An arginine on a β-strand of the target, an antibiotic biosynthesis monooxygenase from Planctomycetales, marks the site considered here. A 94-residue minibinder pairs its first strand with this strand, while its first helix and second strand meet the surrounding surface.

Target sequence: MSAPTCAVHVVFVVKPESVGPFHEAVVLQAKNSLEKEPWCVQFDVCTSPDDPTRFMLYETYDDRAAFDKHRETQHLADFNATITDWVVSRDVTIWDIAPAS

Starting binder sequence: GQRLDFDNMSLEELIELKEKFDEELTKFLKEQLPDEELKAFVFKENVDNEVFLIVNLSDIEGNPVAPKAIKAETADEFIKKGKEFIKEFKKERQ

Backbone model:
Amino acid sequence: MSAPTCAVHVVFVVKPESVGPFHEAVVLQAKNSLEKEPWCVQFDVCTSPDDPTRFMLYETYDDRAAFDKHRETQHLADFNATITDWVVSRDVTIWDIAPAS
Amino acid sequence: GQRLDFDNMSLEELIELKEKFDEELTKFLKEQLPDEELKAFVFKENVDNEVFLIVNLSDIEGNPVAPKAIKAETADEFIKKGKEFIKEFKKERQ
Repeated sequence: MSAPTCAVHVVFVVKPESVGPFHEAVVLQAKNSLEKEPWCVQFDVCTSPDDPTRFMLYETYDDRAAFDKHRETQHLADFNATITDWVVSRDVTIWDIAPAS
Repeated sequence: GQRLDFDNMSLEELIELKEKFDEELTKFLKEQLPDEELKAFVFKENVDNEVFLIVNLSDIEGNPVAPKAIKAETADEFIKKGKEFIKEFKKERQ
């Protein structure tokens, strides 16, 4: 298991009525990434205690090239197609992971 | 037209904006390609410091057909660019 060097932070805001189906879809996407992408090290699905319409994903990958490979997967394309009517906004930020001492 | 000031919009306002964009672009899509059962879906996406409106064209079964990322400062500019994208999509299918 290699130490990851790339982190991706994603925040989704979804329509209130879409919270249930979005939650199911994004959990499936997390499972697919962890099972099908050897370069995906971590994929957490987080919910907001104060706002049920907000989801945060914390993802880590071997490096930036690994994240690029993640973006080319069919299961991500399928996820993006599934959620397109449910999502109001998506914020993506990409980070370098500082080495552990 | 309406300035797209996303940081000052409530969730309800963002949903209303999305629904208006979805409806207007779907209407134009049906005018351009009346024999195809396609819909347009729009949402806001930020990637680091850049803001886009993502337009997804989908068939009636929900399968994606074409996406486009659009930068626009006003609703009118977005709709104009969205209609241009739909016209390009139409030409490619002919």

Nothing here is measured in a laboratory: the structures are computed, and each outcome is a model's judgement of the predicted interface.

The arginine is target R90. Binder K44, N46 and D48 form backbone hydrogen bonds along target V88, R90 and V92, and the binder's first helix lies against target K15, V88 and the helical residues T84 and D85. Each mutant is made from, and compared with, the running best, initially the starting design. All mutations are in the binder.

## Mutant 1: I15R and E45R

I15R with E45R gives a large predicted loss. Originally, helix residue I15 rests against target K15, and strand residue E45 forms a salt bridge with target R90. Both arginines would bring positive charge toward positive charge, so repulsion is plausible, but the mutant cannot be placed reliably on the target.

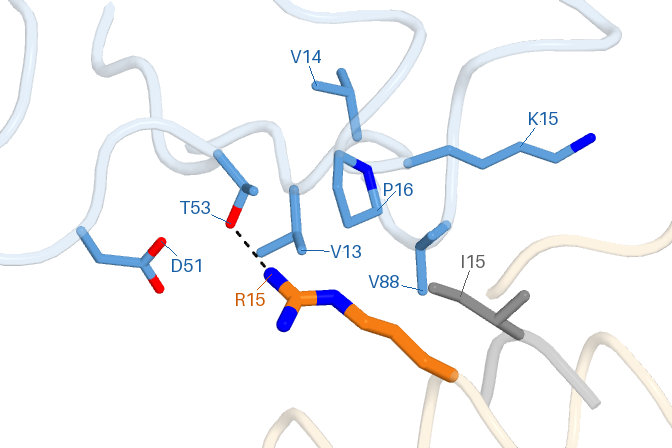
I15R near target K15, P16 and V88, with the old side chain gray, the new one orange and target residues blue. Only one of the repeated predictions is pictured each time, with dashes for its possible hydrogen bonds; the text counts only contacts that most of the models share.

## Mutant 2: F41G and F43I

F41G and F43I leave predicted affinity about the same and are not retained. On the first strand, F41 covers target T84 and D85, whereas glycine only grazes T84. Position 43 shifts from target V87, V88 and R90 to T84, V87 and S89. New salt bridges, from binder E19 to target K15 and binder K39 to target D85, may offset the loss of the rings.

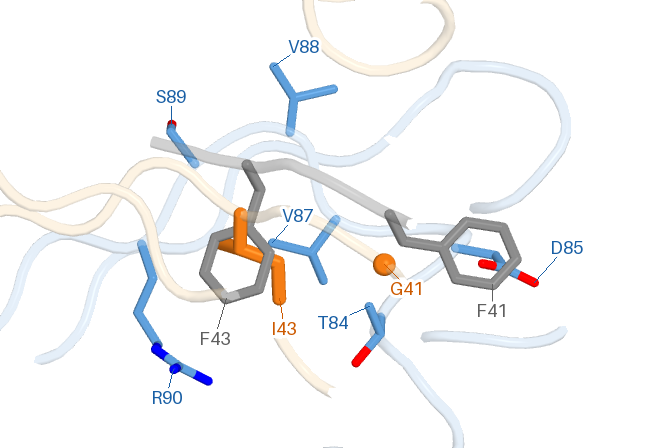
F41G and F43I beside target T84, D85 and V87 to R90.

## Mutant 3: K18R and S58A

The calculation strongly disfavors K18R with S58A. Helix residue K18 lies against target K15 and D85 and hydrogen-bonds to the T84 backbone. Arginine adds bonds to the target backbone and a salt bridge with D85, but brings its charge close to K15. On the second strand, alanine loses the light contact of S58 with target T84. Either change could outweigh the added bonds.

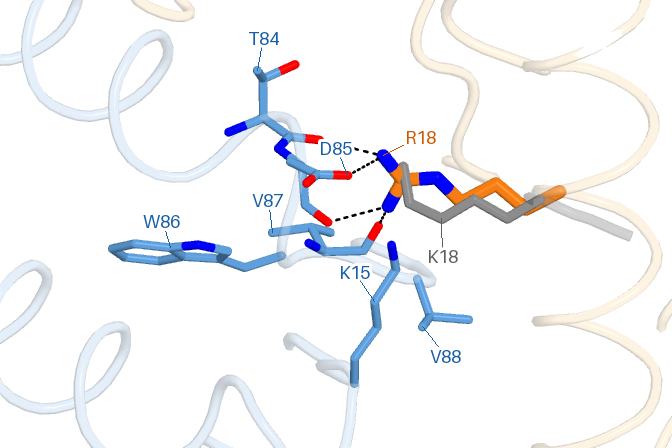
K18R among target K15, T84, D85 and V87.

## Mutant 4: K44Y and V47I

Predicted affinity is lower with K44Y and V47I, both on the first strand. Tyrosine preserves the backbone pairing and adds packing against target V88, while isoleucine loses a faint contact with target V92. Binder L14 also leaves target V88, and binder K18 releases target T84 and D85, suggesting that the bulkier strand unsettles the helix.

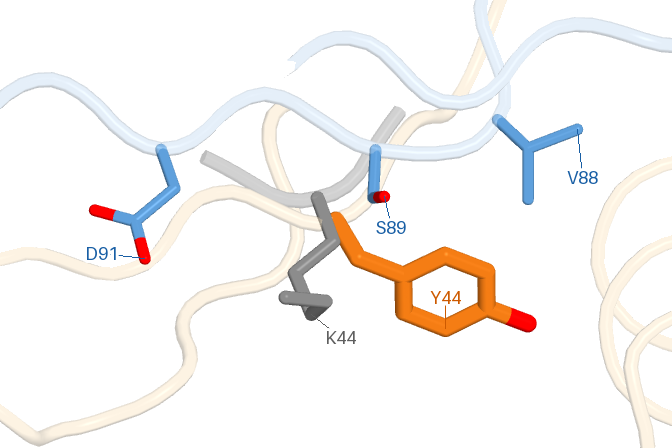
K44Y beside target V88, S89 and D91.

## Mutant 5: L11H and K44M

L11H with K44M comes out behind in the prediction. Helix residue L11 sits against target T53 and V88, whereas histidine meets target V13 instead. Methionine keeps the backbone bonds of K44 and its contact with target S89, but lacks the charge. The cost may lie in the displaced hydrophobic packing, the missing charge or both.

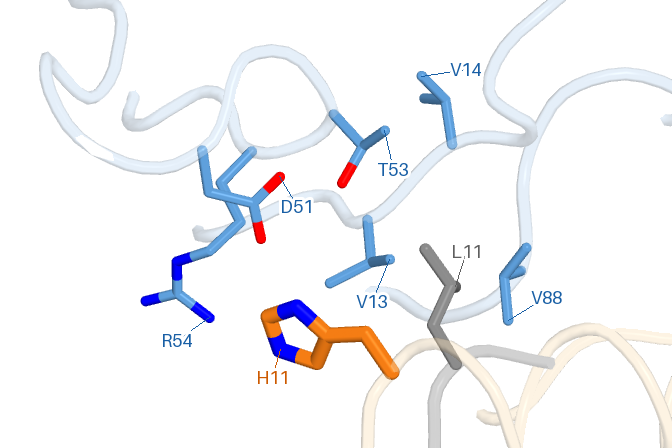
L11H near target V13, T53 and V88.

## Mutant 6: E45W and S58A

With E45W and S58A, predicted affinity is much lower. Tryptophan spreads over target R90 and V92 but cannot replace the glutamate's salt bridge. Alanine again loses touch with target T84, and binder L11 and K18 give up some of their original contacts. Lost charge pairing is a reasonable explanation, although S58A also appears in mutant 3 and may contribute.

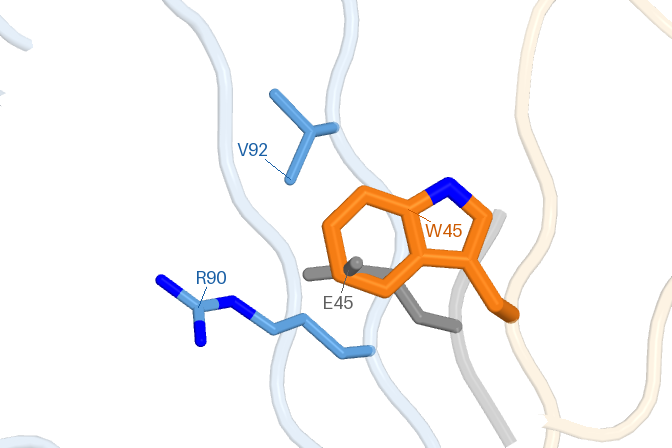
E45W with target R90 and V92.

## Mutant 7: E45P and D48A

E45P and D48A fall far behind in the prediction. No dependable arrangement of the complex emerges, so the new contacts are unknown. Proline removes the charge facing target R90 and, lacking an amide hydrogen, probably distorts the strand. Alanine removes the loop carboxylate that hydrogen-bonds to the backbone of target I94.

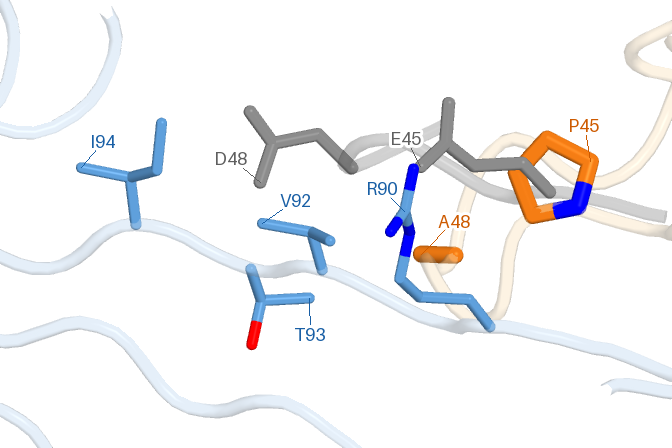
E45P and D48A laid onto the earlier design's pose, beside target R90, V92 and I94.

## Mutant 8: L11F and K44R

Combining L11F with K44R produces a predicted loss. Phenylalanine keeps target T53 and reaches V13 and P16, but leaves V88. Arginine maintains the strand pairing and adds a hydrogen bond to target S89 and a salt bridge with D91. These richer contacts do not explain the result, though F11 shares with H11 the departure from target V88.

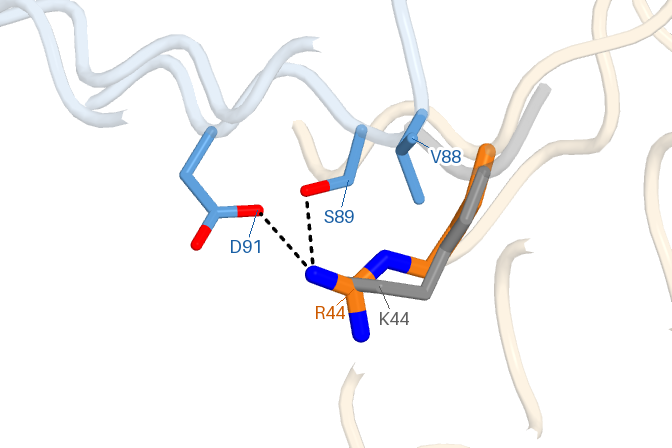
K44R alongside target V88, S89 and D91.

## Mutant 9: F43I and K80E

F43I with K80E is about level in the prediction, so the running best stands. Isoleucine again settles against target T84, V87 and S89, and binder E19 again pairs with target K15. Binder position 80, on the second helix, makes no lasting target contact with either side chain. An aromatic ring at position 43 therefore appears dispensable.

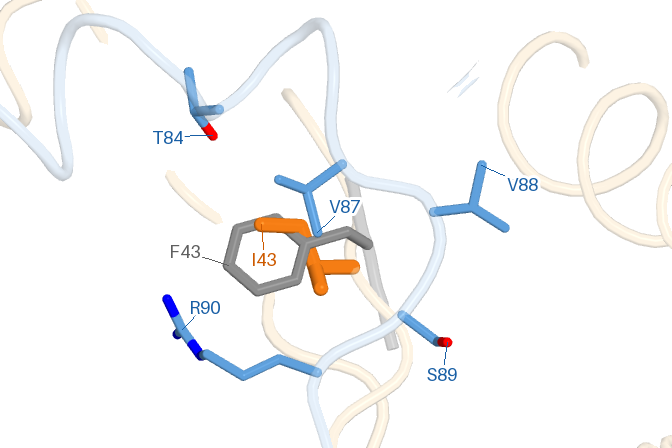
F43I with target T84, V87, S89 and R90.

## Mutant 10: K18Y and F41N

K18Y and F41N are heavily disfavored by the calculation. Tyrosine abandons the lysine's contacts with target K15, T84 and D85 for V88. Asparagine stays against target T84 and hydrogen-bonds to D85, while binder N56 loses its bond to target T84. Since mutant 2 tolerates removal of the F41 ring, K18Y is the likelier cause, although it is not isolated.

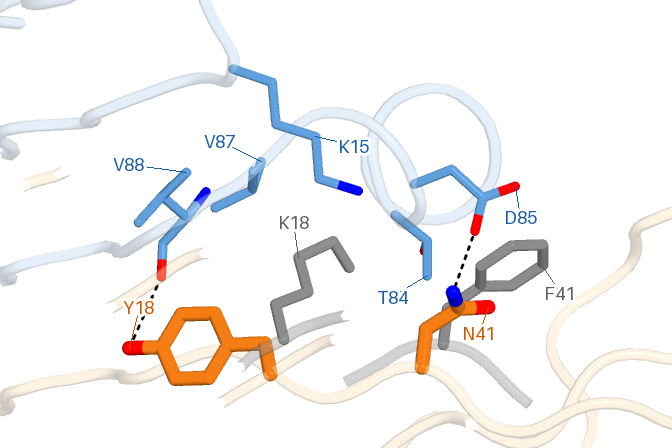
K18Y and F41N around target K15, T84, D85 and V88.

## Mutant 11: L11R and E45P

A large predicted loss follows L11R with E45P. As in mutant 7, the binder has no trustworthy placement, consistent with proline disrupting the pairing strand and removing the partner of target R90. Arginine may add a penalty by putting charge where leucine meets target T53 and V88.

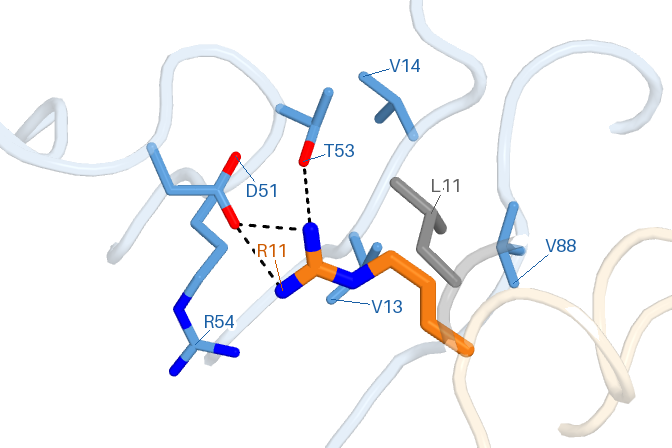
L11R near target V13, T53, R54 and V88.

## Mutant 12: I15E and N46E

I15E and N46E lower the predicted affinity. Although E15 could in principle pair with target K15, it only brushes that residue, giving up the isoleucine's packing. On the strand, E46 keeps the backbone bonds to target R90 and V92 but places a negative charge beside D91. Weaker packing and repulsion may both contribute.

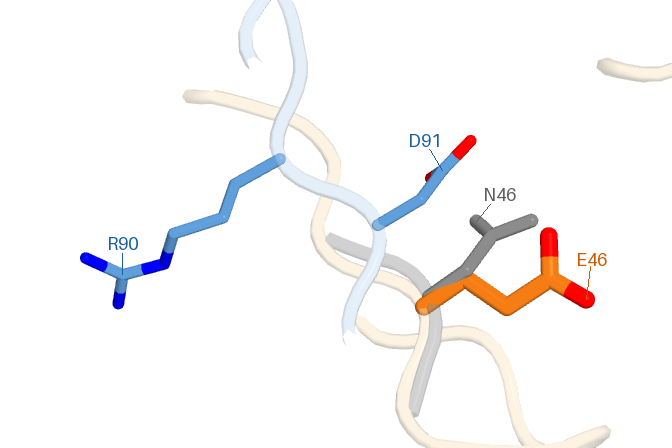
N46E beside target R90 and D91.

## Mutant 13: F43I and S58V

F43I with S58V gives a predicted gain and becomes the running best. Isoleucine makes its familiar contacts with target T84, V87 and S89, and binder E19 pairs with target K15. Valine lightly touches target A81 as well as T84, and binder loop residue P64 reaches target A77. Because the other F43I mutants are neutral, S58V or the combination is probably responsible, perhaps because a nonpolar, strand-favoring residue suits this face of the target helix.

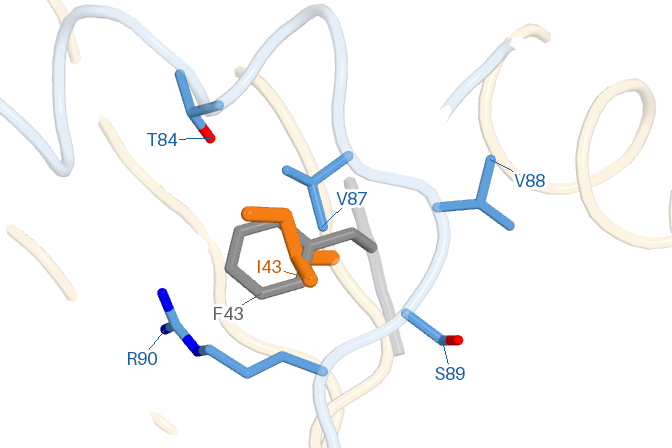
F43I among target T84 and V87 to R90.

## Mutant 14: V47L and D48I

V47L and D48I make no appreciable difference to the prediction and are not carried forward. Leucine turns a marginal contact with target V92 into packing. Isoleucine retains the backbone bond to target V92 but loses the aspartate's bond to I94. The two effects may cancel, or both may be small.

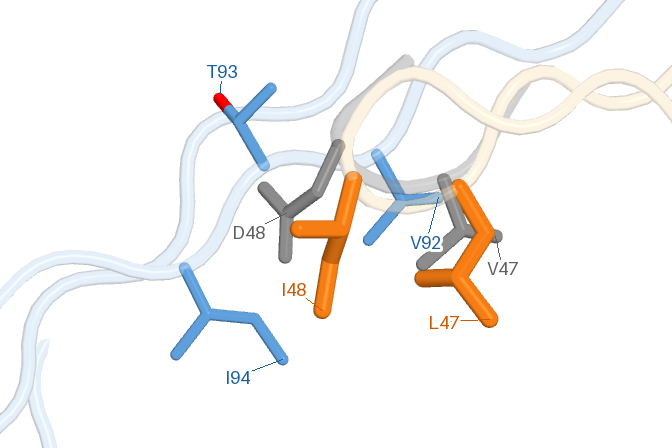
V47L and D48I beside target V92, T93 and I94.

## Mutant 15: K39H and F41G

K39H with F41G comes out ahead in the prediction, and both join the running best. On the first strand, K39 has no persistent target contact, whereas histidine hydrogen-bonds to target D85. Glycine exchanges the phenylalanine's packing for a backbone hydrogen bond to target T84, suggesting a closer approach. That bond is absent in mutant 2, so any benefit of glycine may depend on binder H39 or V58.

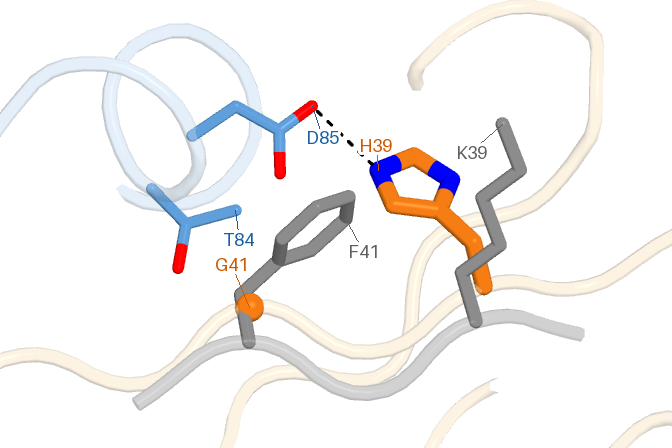
K39H and F41G with target T84 and D85.

## Mutant 16: D48N and L57I

Predicted affinity is essentially unchanged by D48N and L57I, and neither is kept. Asparagine holds the backbone pairing with target V92 and restores a bond to the I94 backbone that aspartate no longer makes in the running best. Position 57, on the binder's second strand, has no stable target contact before or after. As in mutant 14, the bond to target I94 seems to matter little.

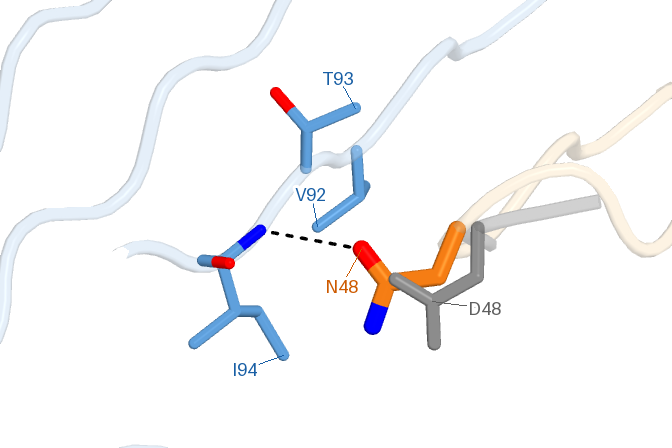
D48N near target V92, T93 and I94.

## What the target asks of a binder

The best design overall is mutant 15, which carries K39H, F41G, F43I and S58V. Its interface is modelled with confidence, and its predicted affinity is higher than that of the starting design.

Final binder sequence: GQRLDFDNMSLEELIELKEKFDEELTKFLKEQLPDEELHAGVIKENVDNEVFLIVNLVDIEGNPVAPKAIKAETADEFIKKGKEFIKEFKKERQ

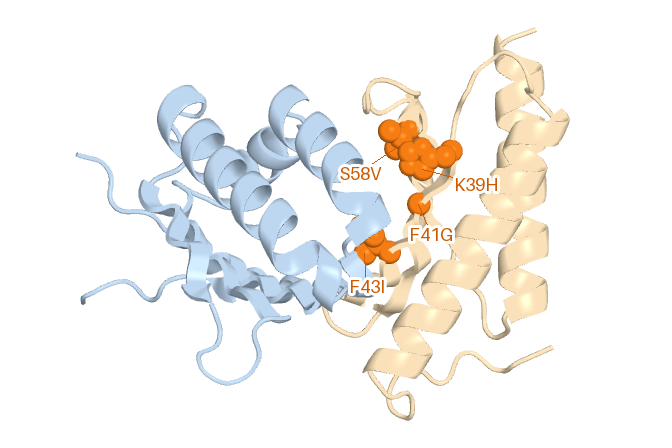
The final complex, with the target pale blue, the binder pale orange and side chains that differ from the start as orange spheres.

The predictions favor an intact binder strand, paired through positions 44, 46 and 48 with target V88, R90 and V92. Because the mutations come in pairs, individual preferences remain inferences. The clearest is glutamate at 45, facing target R90: every mutant that replaces it shows a large predicted loss. Lysine at 44 and a neutral asparagine at 46 appear to suit target D91, while positions 47 and 48 tolerate some variation.

On the binder helix, the calculation prefers aliphatic L11 and I15, with K18 reaching the target backbone around T84. Toward target A81, T84 and D85, it favors a hydrogen-bonding histidine at 39 together with glycine at 41, and branched nonpolar residues at 43 and 58. It disfavors mutants with proline in the pairing strand, like charges beside target K15, R90 or D91, or alanine at 58. Larger side chains at 11, 18, 44 and 45 bring no predicted gain in these mutants, even when they add contacts.